# Fitting an antibody around a tryptophan on a DUF4248 protein

A tryptophan sits in one helix of this bacterial DUF4248 domain-containing protein, its broad aromatic ring flanked in sequence by arginines. Here we follow an antibody Fv against that site through a series of mutants. All structures and binding effects are computed estimates, and only experiments could confirm them.

Target: MPDEDFKIRSYGFQELAQLYLPHIQPRSASIRLRAWIDRSPELSQKLENLGLLKGCRILTPEMVREIVKVVGKP

Starting antibody: VH: EVQLVESGAEVKKPGASVKVSCKASGYIFTGDFLHWVRQAPGQRLEWMGWIYPHNGNTKYSQKFQDRVTITRDTSASTAYMELSSLRSEDTAIYYCARLSFDPDDSSDSDSYRLTMYWGQGTLVTVSS VL: QSALTQPASVSGSPGQSITISCTGTSSDVGLGNYVSWFQQHPGKAPKLMLYDVSKRPSGVSSRFSGSKSGNTASLTISGLQAEDEADYYCSSYDLGSPRVFGGGTKLTVL

Folding the sequences together gives this model.
């Protein structure tokens, strides 16, 4: 893999979820990542302020940075 | 079948440390958050912290953050909670608990169902 | 330490409905829909009865229902049965913030 180290960049929502949860189905990974965000009110508010809306499939680098602050790097 | 099996009861003196283990089976250990909660006799439940075993990230209650360390060994599917500088008021049952967010099979394909499993509890007695 | 306020005890007769309140602040109970309810029989680990205010895990009877208004969440048990006699705890669950538990309510079935 050319990118073995985790880097802050844009990710697909499912793409990032699979980095956290590499051993489950991609859709299940996305559901869990969304649940983690939904159940972190401060993180949810920060992401909403950064433009993350329901159904968004793309995470900007700034959004990814905020997620990593709460859950850690994948 | 999901199981969380905790280590046996402990008797400690004030000032000592205790380390309680929680061995997980029946699910992907790295895929769910694991919480530690305690309950002193006749008292409310107290949340101590969580760990995400995939990356080892933790969050601690402000009450315990100076004395608690939560760790894991992914190869053994085991989490640990260590509480230092024990006092008599630390006498309690210590539980580990698994929190899982599973897909809900309803017509809403993005919904999930919360499931929670508990260890059997570990009695820690701190007496002089 | 912030704690959620519950009545110390409630009682009811078989077949009645009872309600247990859980009052917090705008920063816990009032913040989103992250309220859970736990049932605990003596000597047993807690059992999750409701999450997200009103959702039931698999295997929990529909006699257990929940609601929230402002900073107060409520657990209602309809058709009260002897086995419902237990301690009940509310909590504000939040992955990014620590859980805050209520002091517990002892339910007695007369």
């Amino acid at each position: 893999m050319p990118d073995e180290d985790f880097k802050i960049r844009s990710y697909g929502f499912q793409e990032l979820a699979q980095l956290y949860l590499p051993h489950i189905q991609p859709r299940s990974a996305s559901i869990r990542l969304r649940a983690w965000i939904d159940r972190s009110p401060e993180l949810s508010q920060k992401l909403e302020n950064l433009g993350l809306l329901k159904g968004c499939r793309i995470l900007t680098p700034e959004m990814v940075r905020e997620i990593v602050k709460v859950v850690g790097k994948p | 079948e999901v199981q969380l099996v905790e280590s046996g009861a402990e008797v400690k003196k004030p000032g000592a440390s205790v380390k309680v283990s929680c061995k997980a089976s029946g699910y992907i250990f790295t895929g769910d958050f694991l919480h530690w909660v305690r309950q002193a006799p006749g008292q409310r439940l107290e949340w101590m912290g969580w760990i995400y075993p995939h990356n080892g990230n933790t969050k601690y209650s402000q009450k315990f953050q100076d004395r608690v360390t939560i760790t894991r060994d992914t190869s053994a599917s085991t989490a640990y909670m260590e509480l230092s500088s024990l006092r008599s008021e630390d006498t309690a049952i210590y539980y580990c608990a698994r929190l899982s967010f599973d897909p809900d099979d309803s017509s809403d394909s993005d919904s999930y169902r919360l499931t929670m499993y508990w260890g059997q509890g570990t009695l820690v007695t701190v007496s002089s | 330490q912030s704690a959620l306020t519950q009545p110390a005890s409630v009682s009811g007769s078989p077949g009645q409905s009872i309600t247990i309140s859980c009052t917090g602040t705008s920063s816990d109970v009032g913040l989103g829909n992250y309220v859970s309810w736990f049932q605990q029989h003596p000597g047993k680990a807690p059992k999750l009865m409701l999450y997200d205010v009103s959702k039931r895990p698999s295997g929990v009877s529909s006699r257990f229902s929940g609601s929230k208004s402002g900073n107060t969440a409520s657990l209602t048990i309809s058709g009260l049965q002897a086995e419902d006699e237990a301690d009940y705890y509310c909590s504000s669950y939040d992955l990014g913030s620590p859980r805050v538990f209520g002091g517990g309510t002892k339910l007695t079935v007369l």

Numbering runs sequentially along each chain. Antibody residues are labelled heavy or light, and unlabelled ones belong to the target. Each mutant is built from and compared with the reference, the top design at that point.

## 1. Heavy 57, light 31 and light 52

Swapping heavy asparagine 57 to serine, light leucine 31 to arginine and light aspartate 52 to alanine greatly reduces predicted binding. In the reference, heavy Asn57 hydrogen-bonds to the Val70 and Val71 backbone, light Leu31 rests on Pro41, and light Asp52 forms a salt bridge with Arg39. The mutant cannot be placed reliably, so its contacts are unknown.

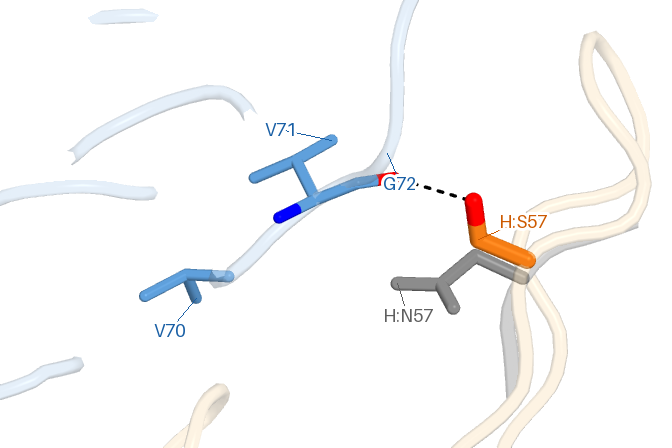
Heavy asparagine 57 to serine beside Val70, Val71 and Gly72, with the old side chain gray, the new one orange and the target blue. Each close-up shows one of several predicted models, with close polar atoms joined by dashes; the description keeps to bonds found in a majority of the models.

## 2. Heavy 110, light 52 and light 96

With heavy aspartate 110 to tyrosine, light aspartate 52 to tyrosine and light glycine 96 to leucine, the design ranks far lower. Its pose is again uncertain. Heavy Asp110 and light Gly96 only graze the target, so the clearest loss is the charge pairing with Arg39, though added bulk could also matter.

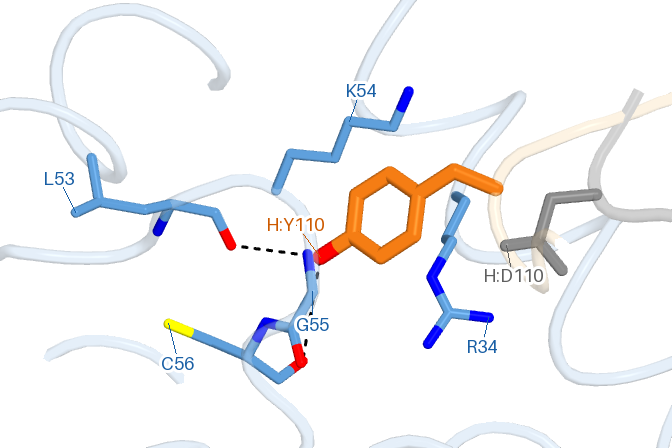
Heavy aspartate 110 to tyrosine, with Arg34, Leu53 and Lys54.

## 3. Heavy 52, light 52 and light 93

Heavy tyrosine 52 to lysine, light aspartate 52 to phenylalanine and light tyrosine 93 to phenylalanine make the modelled interaction much weaker. No dependable pose emerges. The swaps remove a ring that lies against Trp36 and bonds to the Tyr20 backbone, and they alter two neighbours of Arg39.

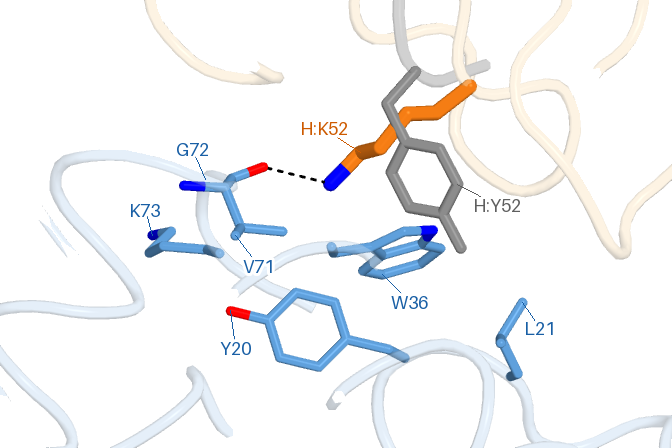
Heavy tyrosine 52 to lysine among Tyr20, Trp36 and Val71.

## 4. Heavy 52 and heavy 109

After heavy tyrosine 52 to tryptophan and heavy serine 109 to leucine, predicted binding is essentially unchanged. Heavy Trp52 gives up the Tyr20 hydrogen bond but nestles against Tyr20, Trp36 and Val71, perhaps an even trade. Heavy Leu109 loses a backbone bond with Arg27 and just brushes Ile31. The reference stays.

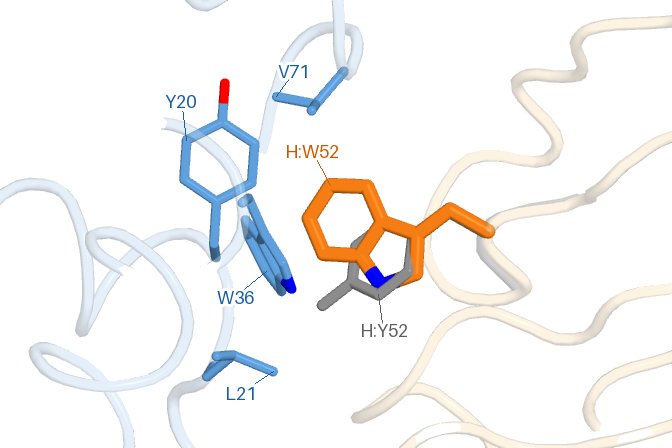
Heavy tyrosine 52 to tryptophan, with Tyr20, Trp36 and Val71.

## 5. Light 93 and light 94

Light tyrosine 93 to arginine and light aspartate 94 to leucine are predicted to destabilize the complex. Light 93 shifts from Arg39 to Pro41, while light 94 loses its hold on Ser40 and Pro41. Adding positive charge and removing negative charge may both be unwelcome near Arg39.

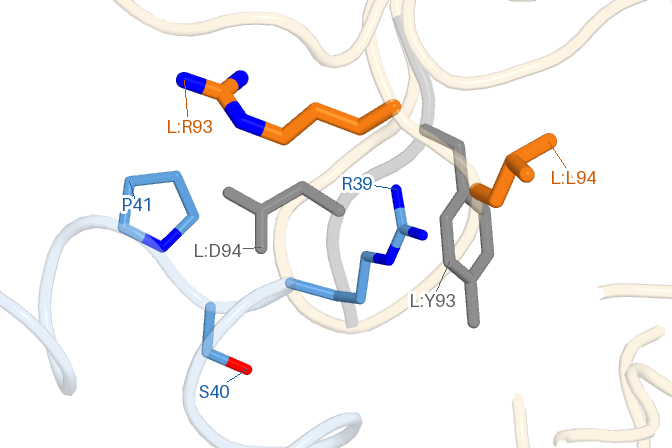
Light tyrosine 93 to arginine and light aspartate 94 to leucine, near Arg39, Ser40 and Pro41.

## 6. Heavy 31, 101 and 112

Heavy glycine 31 to threonine, phenylalanine 101 to leucine and tyrosine 112 to threonine greatly improve predicted binding. Heavy Thr31 adds contact with Leu21 and keeps its backbone bond to Arg32. In CDR-H3, heavy Leu101 lets go of Ala35 and Trp36 but retains Arg32 and Arg39, while heavy Thr112 gives up Ile31 and gains a hydrogen bond to Arg39.

A potentially repulsive approach between heavy Arg98 and Arg32 also disappears. Smaller side chains may seat the loop better on this helix, though no single swap can be credited. All three carry forward into the new reference.

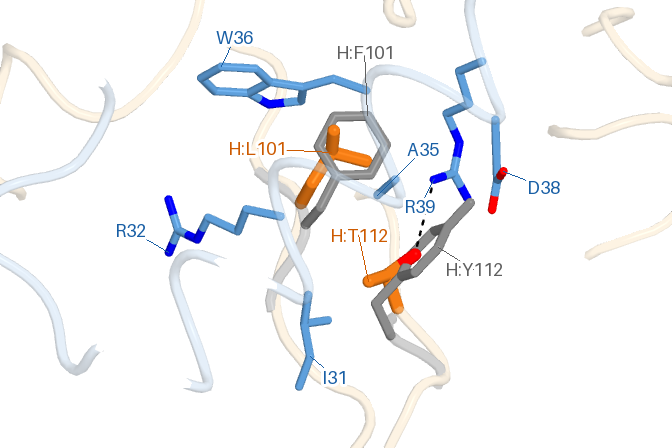
Heavy phenylalanine 101 to leucine and tyrosine 112 to threonine, with Arg32, Ala35, Trp36 and Arg39.

## 7. Heavy 101 and heavy 112

The modelled interaction gets weaker with heavy leucine 101 to valine and heavy threonine 112 to leucine. The shorter valine no longer reaches Arg39, and heavy Leu112 touches Ile31 but has no hydroxyl to offer. Arg39 loses two partners, a plausible cause.

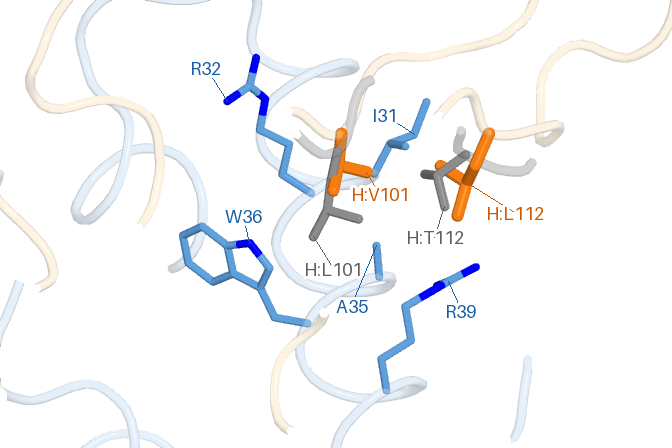
Heavy leucine 101 to valine and threonine 112 to leucine, facing Ile31, Ala35 and Arg39.

## 8. Heavy 113 and light 94

Heavy arginine 113 to glutamate plus light aspartate 94 to proline ranks far lower. Heavy 113 has no lasting target contact in either form. Light Asp94 hydrogen-bonds to Ser40 and touches Pro41 in this reference, and proline does neither. Heavy-chain contacts with His23, Val70 and Pro74 vanish too, suggesting a wider shift.

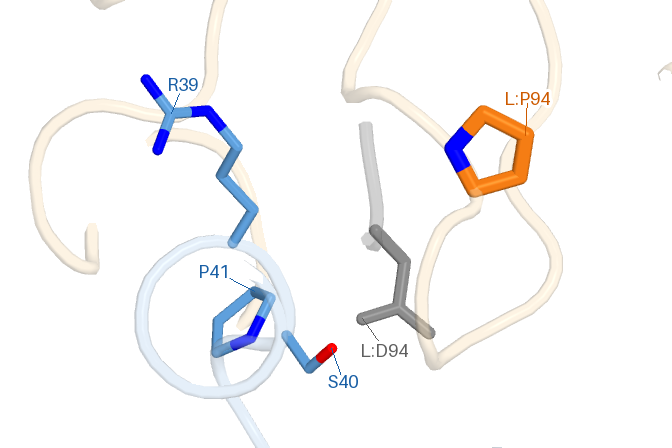
Light aspartate 94 to proline beside Ser40 and Pro41.

## 9. Heavy 32, heavy 55 and light 34

Predicted binding falls sharply with heavy aspartate 32 to glutamate, heavy asparagine 55 to methionine and light tyrosine 34 to asparagine. The original residues make, respectively, a salt bridge to Arg32, hydrogen bonds to the Val71 and Lys73 backbone, and one to the Asp38 backbone. Without a trustworthy pose, we cannot tell which change matters.

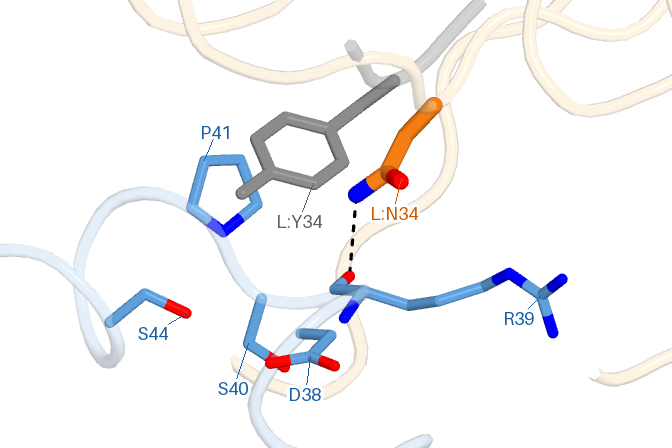
Light tyrosine 34 to asparagine near Asp38, Arg39 and Pro41.

## 10. Heavy 101 and light 94

Combining heavy leucine 101 to phenylalanine with light aspartate 94 to proline is predicted to strongly destabilize the complex. The ring regains Ala35 and Trp36, while the proline touches Pro41 but loses Ser40. The same heavy-chain contacts disappear as in mutant 8, making the shared proline the likelier cause.

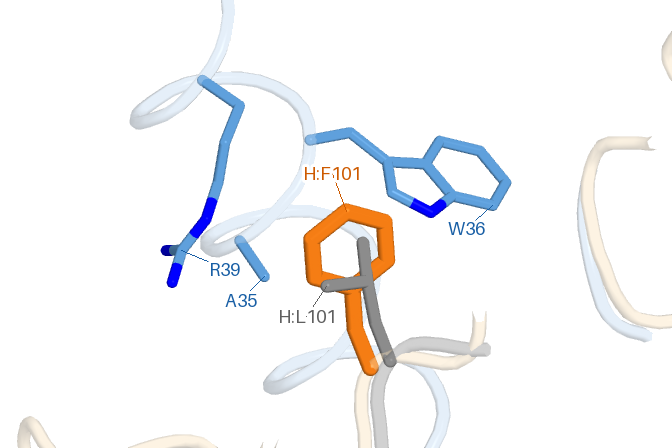
Heavy leucine 101 to phenylalanine, with Ala35, Trp36 and Arg39.

## 11. Heavy 111 and heavy 112

Heavy serine 111 to valine and heavy threonine 112 to serine reduce predicted binding. Heavy 111 loses a faint touch on Ile31. Heavy Ser112 still bonds to Arg39 but leaves Ala35, so threonine's methyl group may be useful. CDR-H2 also loses backbone bonds to Val70 and Val71.

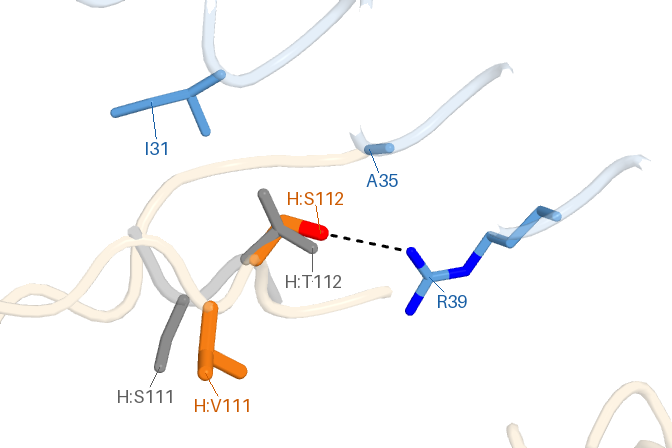
Heavy serine 111 to valine and threonine 112 to serine, near Ile31, Ala35 and Arg39.

## 12. Light 31, 52 and 95

Light leucine 31 to phenylalanine, aspartate 52 to asparagine and leucine 95 to glycine leave the modelled interaction far weaker. The binding position is unresolved. Asparagine cannot form the Arg39 salt bridge, and glycine removes a side chain lodged among Trp36, Ser40, Val70 and Val71.

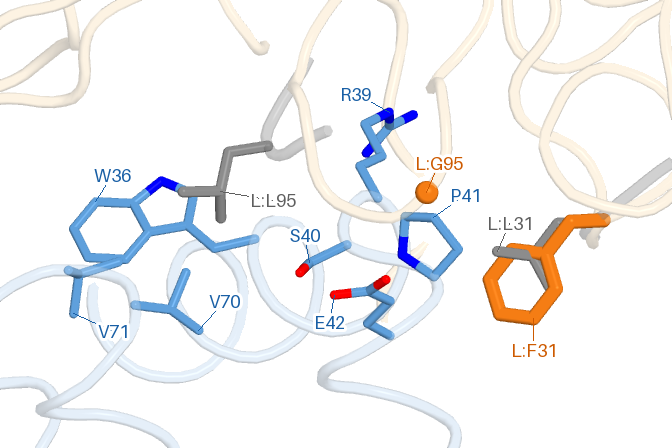
Light leucine 95 to glycine and leucine 31 to phenylalanine, overlaid on the reference pose near Trp36, Pro41 and Val70.

## 13. Heavy 102 and light 95

With heavy aspartate 102 to serine and light leucine 95 to phenylalanine, the mutant ranks lower. Serine drops a salt bridge to Arg32. Phenylalanine keeps the backbone bond with Arg39 but loses Val70, possibly because a flat ring fits less well. Either swap could be responsible.

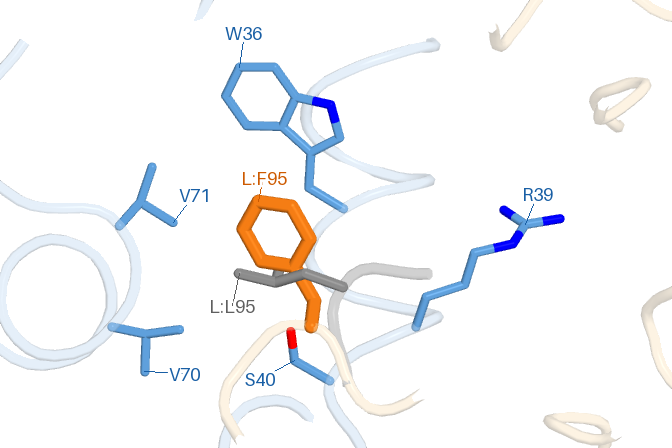
Light leucine 95 to phenylalanine among Trp36, Ser40, Val70 and Val71.

## 14. Heavy 52 and light 93

Predicted binding is reduced by heavy tyrosine 52 to leucine and light tyrosine 93 to lysine. Leucine still meets Trp36 but loses the Tyr20 bond without tryptophan's broader contact. Lysine leaves Arg39, as arginine did here, consistent with charge repulsion.

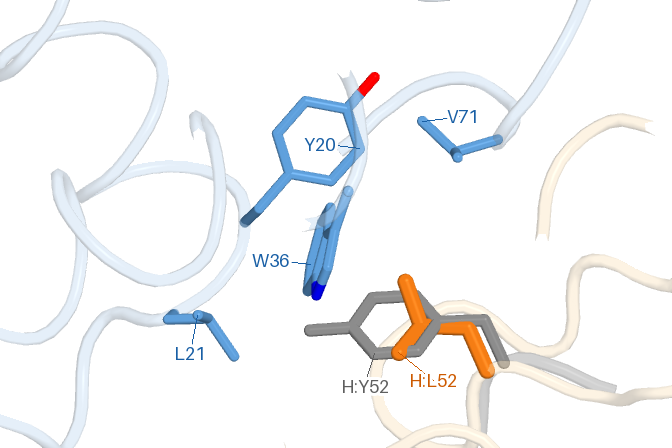
Heavy tyrosine 52 to leucine, with Tyr20, Trp36 and Val71.

## 15. Heavy 28, heavy 32 and light 95

Heavy isoleucine 28 to methionine, heavy aspartate 32 to tyrosine and light leucine 95 to isoleucine weaken the modelled interaction considerably. Methionine preserves the His23 contact, but heavy Tyr32 offers Arg32 a neutral hydrogen bond in place of a salt bridge. Light Ile95 keeps Trp36 while losing Ser40, Val70 and Val71, so both charge and shape may contribute.

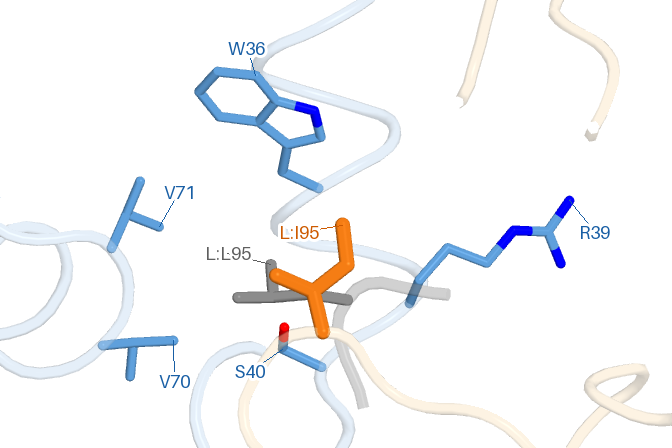
Light leucine 95 to isoleucine near Trp36, Val70 and Val71.

## 16. Heavy 57 and heavy 102

Heavy asparagine 57 to tyrosine and heavy aspartate 102 to glutamate are predicted to stabilize the complex. Heavy Tyr57 stays against Val71 and Gly72, and its longer reach exchanges backbone bonds to Val70 and Val71 for one to Lys69. Heavy Glu102 loses the Arg32 salt bridge, so that pairing appears dispensable. The tyrosine is the more plausible source of the gain, but is not tested alone. Both swaps enter the reference.

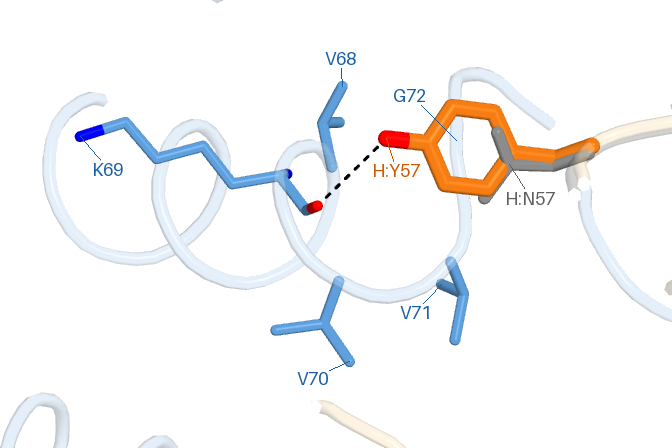
Heavy asparagine 57 to tyrosine alongside Lys69, Val70, Val71 and Gly72.

## 17. Heavy 50, heavy 109 and light 94

The design ranks lower after heavy tryptophan 50 to methionine, heavy serine 109 to aspartate and light aspartate 94 to glutamate. Heavy 50 loses faint contacts with Val70 and Val71, as heavy 109 does with Arg27. Light 94 moves from Pro41 to Ser40, and heavy His54 leaves Pro74. These small changes offer no clear explanation.

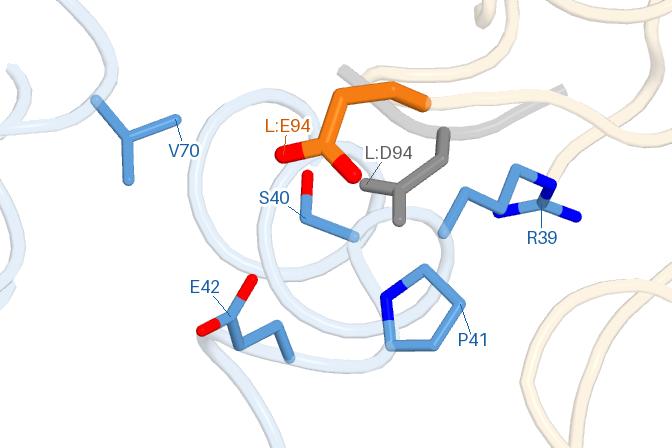
Light aspartate 94 to glutamate near Arg39, Ser40 and Pro41.

## What this target wants

Mutant 16 is the best design overall, with a confidently modelled interface and predicted binding far above the start. It carries heavy Thr31, Tyr57, Leu101, Glu102 and Thr112.

Final antibody: VH: EVQLVESGAEVKKPGASVKVSCKASGYIFTTDFLHWVRQAPGQRLEWMGWIYPHNGYTKYSQKFQDRVTITRDTSASTAYMELSSLRSEDTAIYYCARLSLEPDDSSDSDSTRLTMYWGQGTLVTVSS VL: QSALTQPASVSGSPGQSITISCTGTSSDVGLGNYVSWFQQHPGKAPKLMLYDVSKRPSGVSSRFSGSKSGNTASLTISGLQAEDEADYYCSSYDLGSPRVFGGGTKLTVL

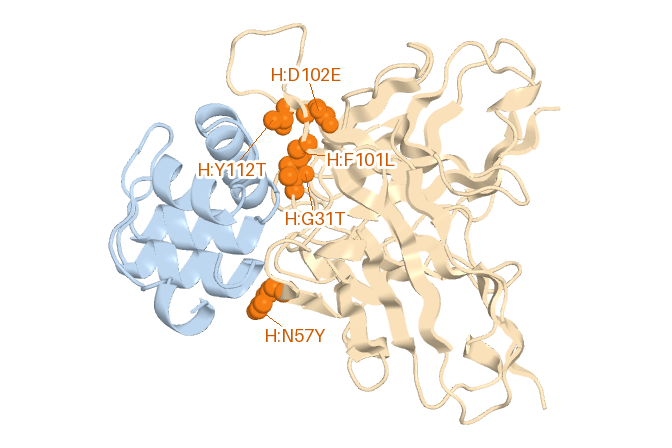
The final complex, with the target pale blue, the antibody pale orange and the changed side chains as orange spheres.

Because the swaps come in groups, each preference is an inference. The predictions favor a short acidic partner for each central arginine: heavy Asp32 for Arg32 and light Asp52 for Arg39. Around Trp36 they favor heavy Phe33, a large aromatic at heavy 52 and leucine at light 95.

Near the target's C-terminus, they favor side chains that hydrogen-bond to backbone, as heavy Asn55 and Tyr57 do. Along the central helix, they favor moderate size: heavy Thr31, Leu101 and Thr112, although heavy Thr112 has no clear contact in the final model. Light Tyr34, Tyr93 and Asp94 cover the stretch from Asp38 to Pro41.

The predictions argue against positive charge at light 93, proline at light 94 and reshaping light Leu95. Above all, they discourage replacing light Asp52, since every mutant that does so loses a reliable pose.